Biochemist: The target is a bacterial FCP1 homology domain-containing protein: MSQIAYYQPVRPVINKLFDWARLTQFLQPRNHLEANRVIYVDVDDTLIRTYGTKQIPMPASAEFVRRMHTAGHTLYCWSRGGGDYACEVATSLDIADCFVAFLPKPDVVLDDRGADLLDYCVVVLPANASNH

The starting minibinder is: SEAFLRRQLRQFREWRKQHRRNIRRYKYLRAREGSDKYDDYIEEDQIIVAILEILIEIIEALL

A model of the two together, with the target as the first chain:
Amino acid sequence: MSQIAYYQPVRPVINKLFDWARLTQFLQPRNHLEANRVIYVDVDDTLIRTYGTKQIPMPASAEFVRRMHTAGHTLYCWSRGGGDYACEVATSLDIADCFVAFLPKPDVVLDDRGADLLDYCVVVLPANASNH
Amino acid sequence: SEAFLRRQLRQFREWRKQHRRNIRRYKYLRAREGSDKYDDYIEEDQIIVAILEILIEIIEALL
């Protein structure tokens, strides 16, 4: 006997008691995003792109910075070019006040998680900045 | 059908993974902010993981 034939009389009761669609909606992951995140924002190829001597702003990224600041997040700006460079670029974009500090990116990290030190982070590519 | 059960199993395993990741994130945020507002989120995700573990076990037994 097929499983379908055996369970047909029980299916309407199971649907009422269980509501498979409602149950699976309840089981879906949800993201309870809270204010007060710590966000690190890169400079090159994130806030600006450089073509020769020209620095071209990336407006979606600057809008992300302003939006995150207004939402109450804590922002740091960091760069392989160093903290002074990061500050200079952010100032030229009129978003420097959104950042708590301007940092060099590290050459060496001492961390017990090693290469997995960013396990707790959400990584946002600049192309996806407007989605947040 | 077996195809339906296998699709549900893959989905529930993926959802369990995501809820477990959320629990880790909320525990980290709770510790850092000293706030109890994450306790309800952690409990919610823990309950859902427990339900998913039961459903996954049932589906595995049916396959």

Structural biologist: Every structure and change in binding discussed here is computed, not measured.

Biochemist: What happens with N22D, I48R and L52I?

Structural biologist: Binder N22 hydrogen-bonds to the backbone of target R30, while I48 rests on target F26 and L27, and L52 on L27. The predicted effect is neutral, so the starting design stays. R48 adds a hydrogen bond to the F26 backbone and I52 still meets L27, but D22 only grazes R30. Gains and losses may cancel.

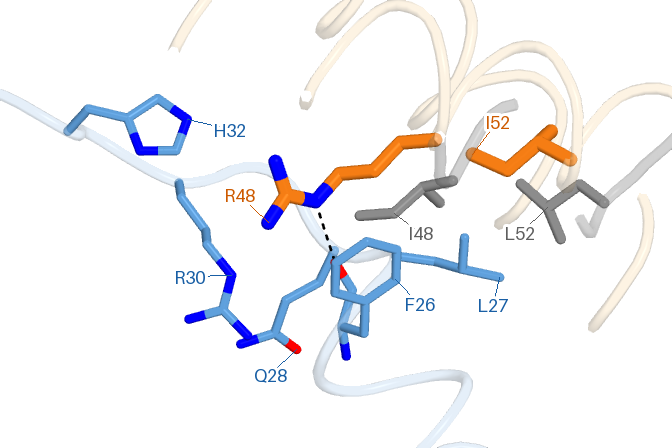
I48R and L52I near target F26, L27 and R30, with old side chains gray, new ones orange and target residues blue. In every panel, a dashed line is a polar contact in that particular model; the text counts only contacts that most of the models share.

Biochemist: How about H19Q, Y26N, Y38E and L52K?

Structural biologist: Binder H19 and Y26 hydrogen-bond to the target backbone at L27 and H32; Y38 touches target E34, and L52 touches L27. This variant is expected to be a weaker binder, and its placement is uncertain. Putting lysine against a leucine, or glutamate beside another glutamate, could contribute.

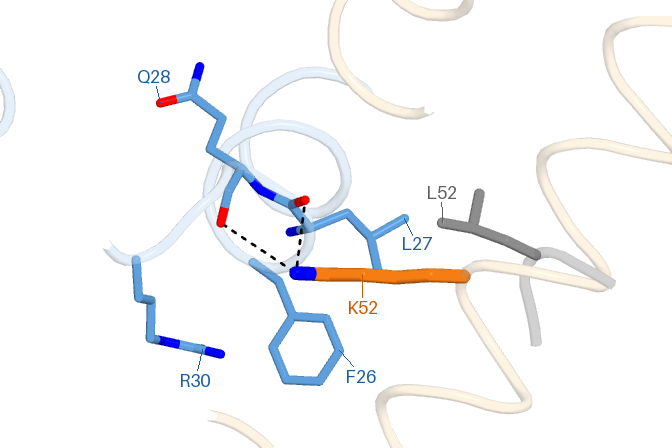
L52K beside target F26 and L27.

Biochemist: And K17R alone, where the lysine has no lasting target contact?

Structural biologist: Predicted binding is essentially unchanged. The arginine cannot be placed reliably, though it preserves the charge.

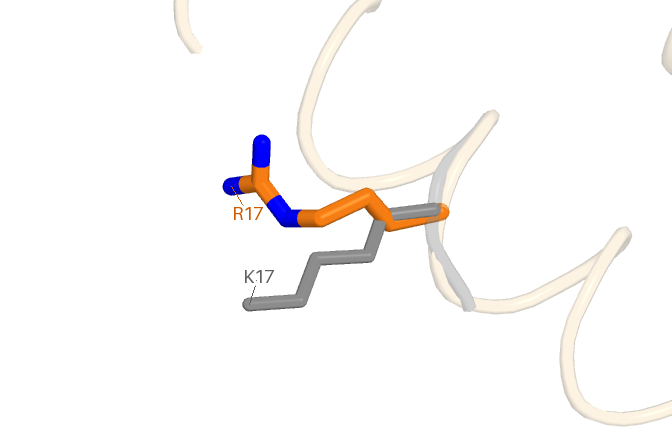
K17R overlaid on the earlier pose, with no target residue close enough to draw.

Biochemist: What about F12W, N22V, E33L and K37Y?

Structural biologist: Binder F12 lies against target W20 and L27, N22 bonds to the R30 backbone, and K37 pairs with target E34; E33 has no steady partner. The predicted effect is negative, with no dependable pose. Valine cannot make that side-chain hydrogen bond, nor tyrosine the salt bridge, which may matter.

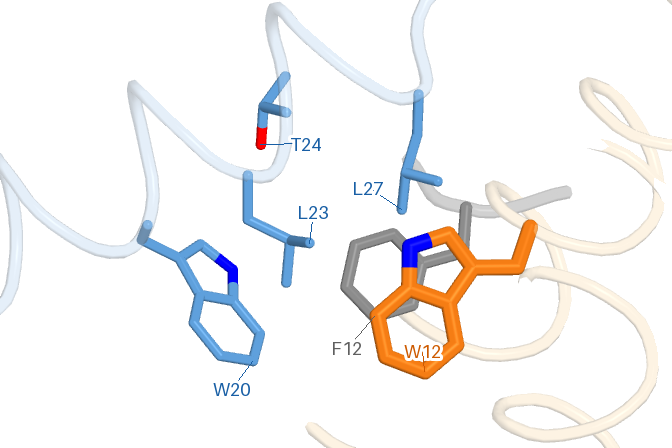
F12W near target W20 and L27.

Biochemist: Next come H19L, R24Q, L29M and K37A.

Structural biologist: Binder H19 bonds to the backbone of target L27 and leans on P29, and K37 pairs with target E34. Binder R24 and L29 merely brush target Y120 and R37. A weaker binder is expected, and its position is unclear. Losing the polar contacts of H19 and K37 is a plausible cause.

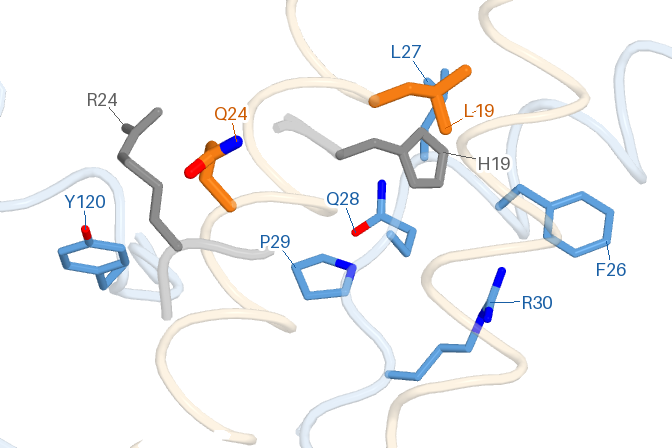
H19L and R24Q with target L27, P29 and Y120.

Biochemist: What do E14Q, R21L, R25Y and I48R do?

Structural biologist: Binder E14 and R21 have no steady partners, R25 touches target V122, and I48 sits on target F26 and L27. The predicted effect is positive, making this the best design so far. The pose shifts: L21 meets target V123 and L125, Y25 covers Y120, C121 and V122, and Q14 reaches A127 and N128. Binder R48 bonds to the F26 backbone, and the unchanged Q18 now bonds to the target backbone at V123 and L125. Leucine and tyrosine probably suit this largely hydrophobic loop better than arginines, though no swap is isolated.

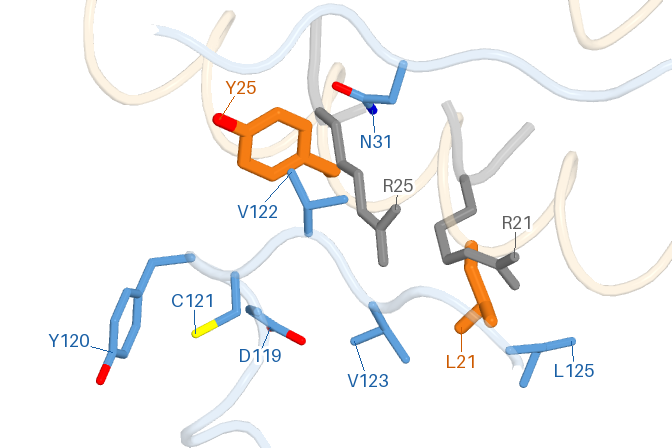
R25Y and R21L along target Y120, C121, V122, V123 and L125.

Biochemist: From that design, what about F12N, Q14Y and Y25R?

Structural biologist: Binder F12 now touches target W20 and T24, Q14 meets A127 and N128, and Y25 covers Y120 through V122. The variant is expected to be a much weaker binder and has no reliable pose. Removing aromatic rings from separate patches probably costs hydrophobic packing.

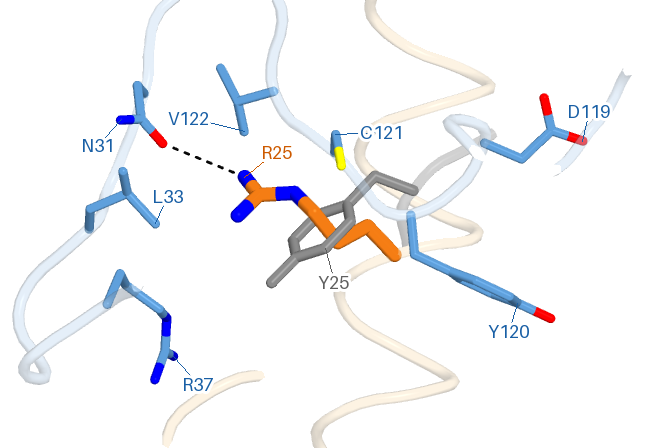
Y25R near target Y120, C121 and V122.

Biochemist: And Q8L, Y25M and L55W?

Structural biologist: Binder Q8 touches target W20, Y25 lies along the loop, and L55 skims target L23 and L27. Here the predicted effect is negative. L8 keeps W20 and W55 reaches W20 and L23, but M25 trades target Y120 and C121 for L33, retaining V122. A flexible methionine may cover the loop less well than a broad ring.

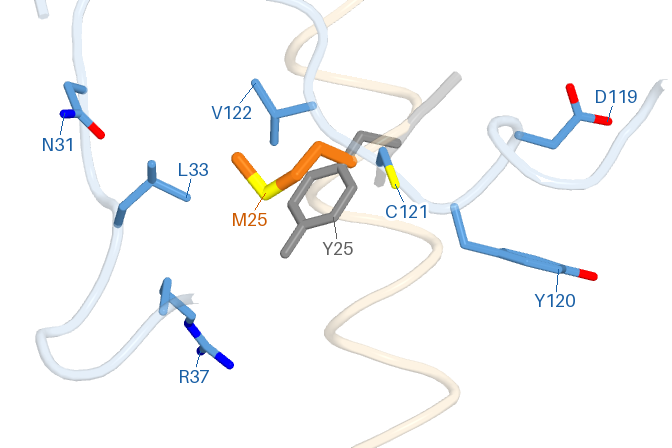
Y25M among target L33, Y120, C121 and V122.

Biochemist: Binder Y28 rests against target D119 and Y120. What does Y28K do?

Structural biologist: It is expected to give a stronger binder and becomes the best design so far. Lysine keeps those contacts and forms a salt bridge with D119, while binder R32 settles against Y120. Either the charge pairing or the removal of a bulky ring could help.

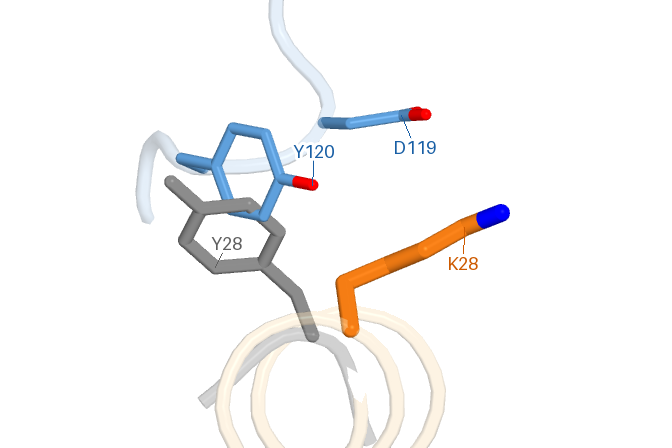
Y28K beside target D119 and Y120.

Biochemist: Binder K17 now touches target L125. Does K17R matter in this setting?

Structural biologist: The predicted effect is negligible, so lysine stays. Arginine also lies against L125, suggesting that either long side chain serves.

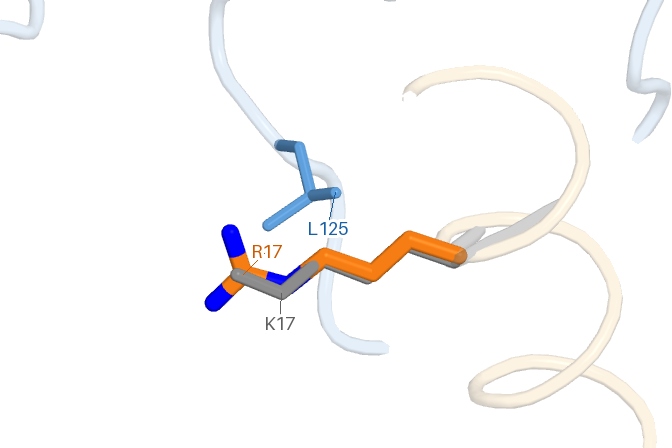
K17R beside target L125.

Biochemist: What about Q18F, L21Q, R24M and E44T?

Structural biologist: Binder Q18 hydrogen-bonds to target N128 and the backbone of V123 and L125, and L21 rests on those last two residues. Binder R24 pairs with target D116 and D119, and E44 with R30. A much weaker binder is expected, with no trustworthy placement. The swaps remove hydrogen-bonding groups, charges and a hydrophobic contact together, so the blame cannot be divided.

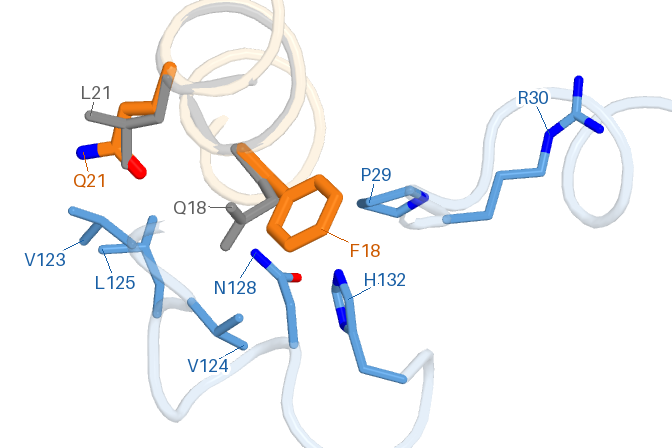
Q18F and L21Q overlaid on the earlier pose, near target V123, L125 and N128.

Biochemist: Binder L55 makes only glancing contact with target L23 and L27. What of L55A?

Structural biologist: The predicted effect is negative. Alanine has no steady target contact, and binder N22 loses its bond to the target R30 backbone. Leucine may support the binder's own helix packing, though that is an inference.

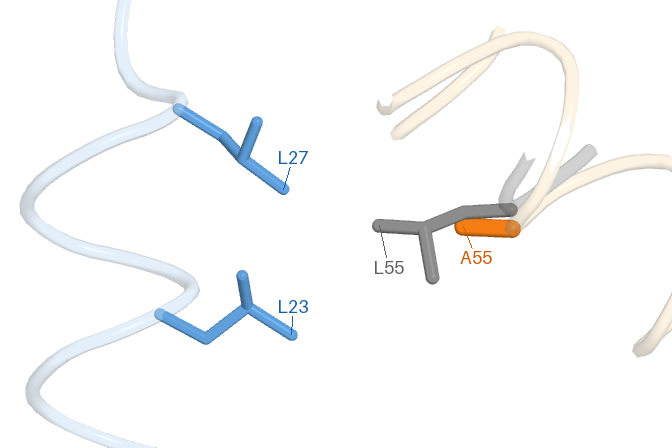
L55A near target L23 and L27.

Biochemist: How do Q8E, L29Y, Y41D and E44Q fare?

Structural biologist: Binder Q8 touches target W20, L29 brushes Y120, Y41 meets H32, and E44 pairs with R30. Their predicted effect is strongly negative, and the pose becomes uncertain. Losing the Y41 ring and the E44 charge may loosen the second helix's hold.

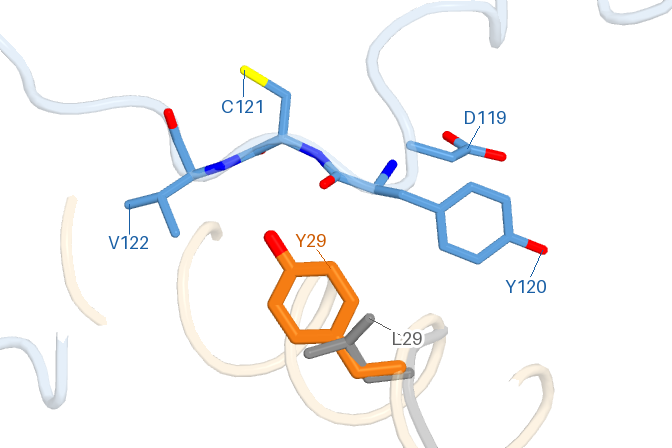
L29Y overlaid on the earlier pose, near target D119 through V122.

Biochemist: And Q18E by itself, at the glutamine that bonds to target V123, L125 and N128?

Structural biologist: That is expected to be a far weaker binder, with no convincing pose. Glutamine's amide both donates and accepts hydrogen bonds, which suits an exposed backbone. Charged glutamate has almost the same shape but cannot donate, and it is costly to bury, which probably explains the drop.

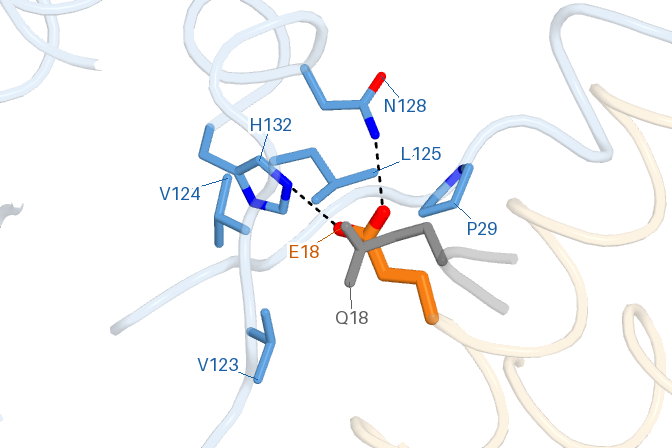
Q18E among target P29, V123, L125 and N128.

Biochemist: What about L52M, where the binder's leucine meets target L27?

Structural biologist: A weaker binder is expected. Methionine still touches L27, so the contacts offer no explanation; branched leucine may simply fit more snugly.

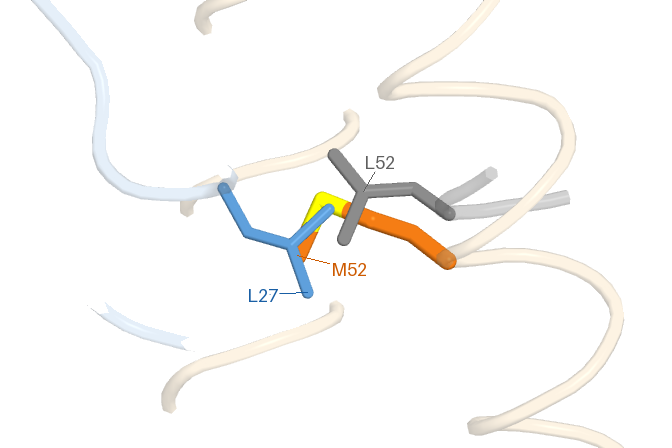
L52M against target L27.

Biochemist: Then F4W, Q8M and R48L?

Structural biologist: Binder F4 grazes target W20 and Q8 rests on it. Binder R48 lies over target F26 and L27 and bonds to the F26 backbone, despite the like charge of target R30 nearby. The predicted effect is heavily negative. W4 finds no steady partner, M8 keeps W20, and L48 keeps the packing without the hydrogen bond. That bond may matter, although I48R brought no net gain in the first variant.

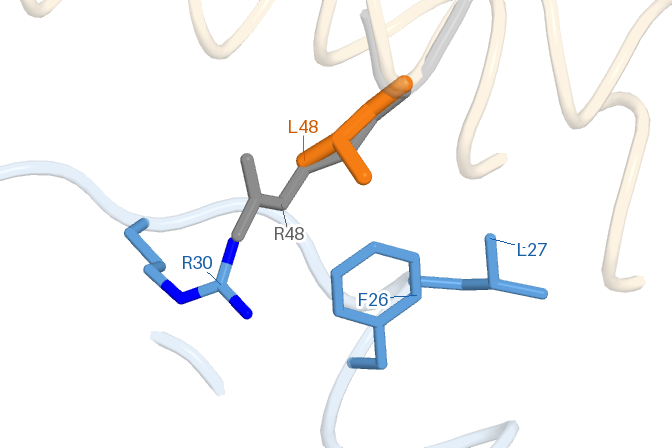
R48L near target F26, L27 and R30, with the old binder overlaid on the new pose.

Biochemist: What happens with N22D, K28S and A31E?

Structural biologist: Binder N22 bonds to the backbone of target R30, K28 pairs with target D119, and A31 has no steady contact. This is expected to be a stronger binder and is now the best design so far. D22 and binder Y26 settle against target H32, S28 still touches D119 and Y120, and E31 stays free. The contacts do not clearly explain the gain, but the salt bridge at 28 appears dispensable; shedding tyrosine's bulk may be what counts.

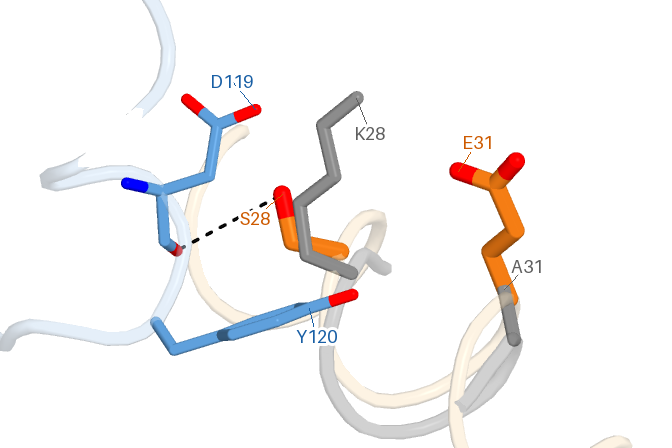
K28S and A31E, with target D119 and Y120.

Biochemist: Binder K27 has no steady contact with the target. What does K27Q do?

Structural biologist: The predicted effect is large and negative. Glutamine makes no lasting contact either, and binder D45 gains a salt bridge with target R30. These contacts do not account for the loss; the lysine might matter to the binder's own fold or charge balance.

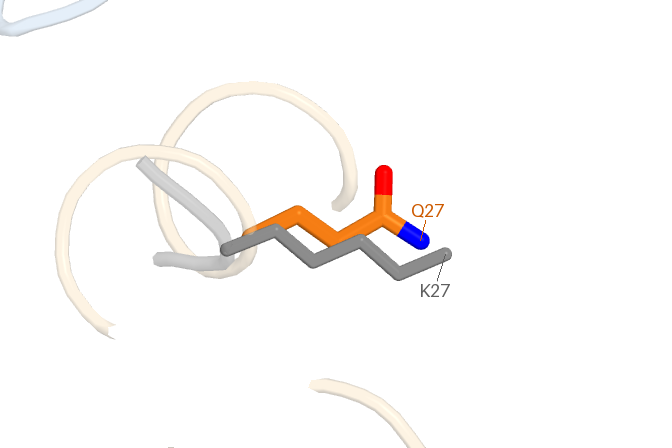
K27Q, with no target residue near enough to draw.

Biochemist: And F12T, Q14D and R24Q?

Structural biologist: Binder F12 rests on target W20 and T24, Q14 touches A127 and has a backbone hydrogen bond with N128, and R24 just reaches D119. The variant is expected to be a much weaker binder. T12 and Q24 have no steady partners, and D14 keeps A127 but loses the bond. Threonine is probably too small to replace the ring, though the other swaps may contribute.

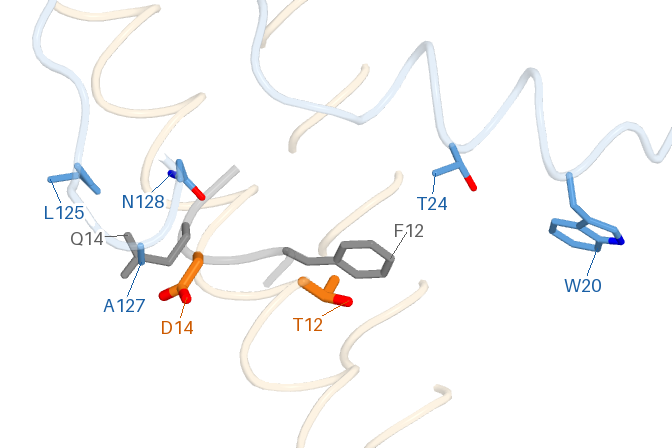
Q14D and F12T near target W20, T24, A127 and N128.

Biochemist: Which design comes out best overall?

Structural biologist: The one carrying E14Q, R21L, N22D, R25Y, Y28S, A31E and I48R. It has a confidently modelled interface and is expected to be a far stronger binder than the start. Its sequence is: SEAFLRRQLRQFRQWRKQHRLDIRYYKSLREREGSDKYDDYIEEDQIRVAILEILIEIIEALL

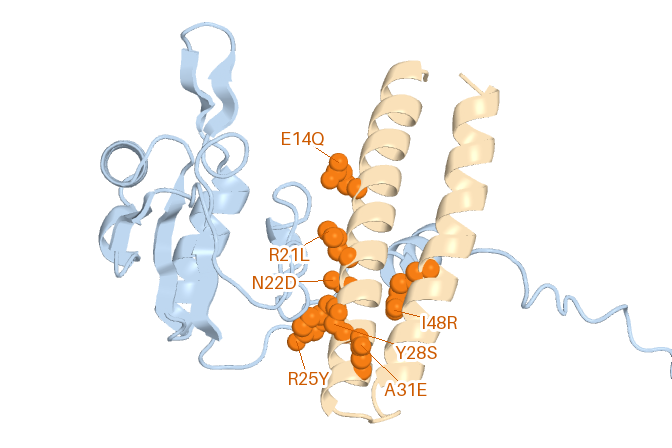
The final complex, with the target pale blue, the binder pale orange and side chains changed from the start as orange spheres.

Biochemist: So what does this target want from a binder?

Structural biologist: The predictions favor covering two neighboring surfaces. Along the target loop from D119 to N128, they favor glutamine at binder position 18 to pair with the backbone, supported by L21, Y25 and Q14, with serine or lysine rather than tyrosine at 28. Across target W20 through H32, they favor the rings of binder F12, W15, H19 and Y26, hydrophobic I47, I51 and L52, R48 reaching the F26 backbone, and E44 pairing with R30.

The clearest things to avoid, each from a single swap, are glutamate at 18, glutamine at 27, methionine at 52 and alanine at 55. Small polar residues at 12 and loss of the ring at 25 also look unfavorable, but only alongside other swaps. Even positions with little target contact can matter to predicted binding.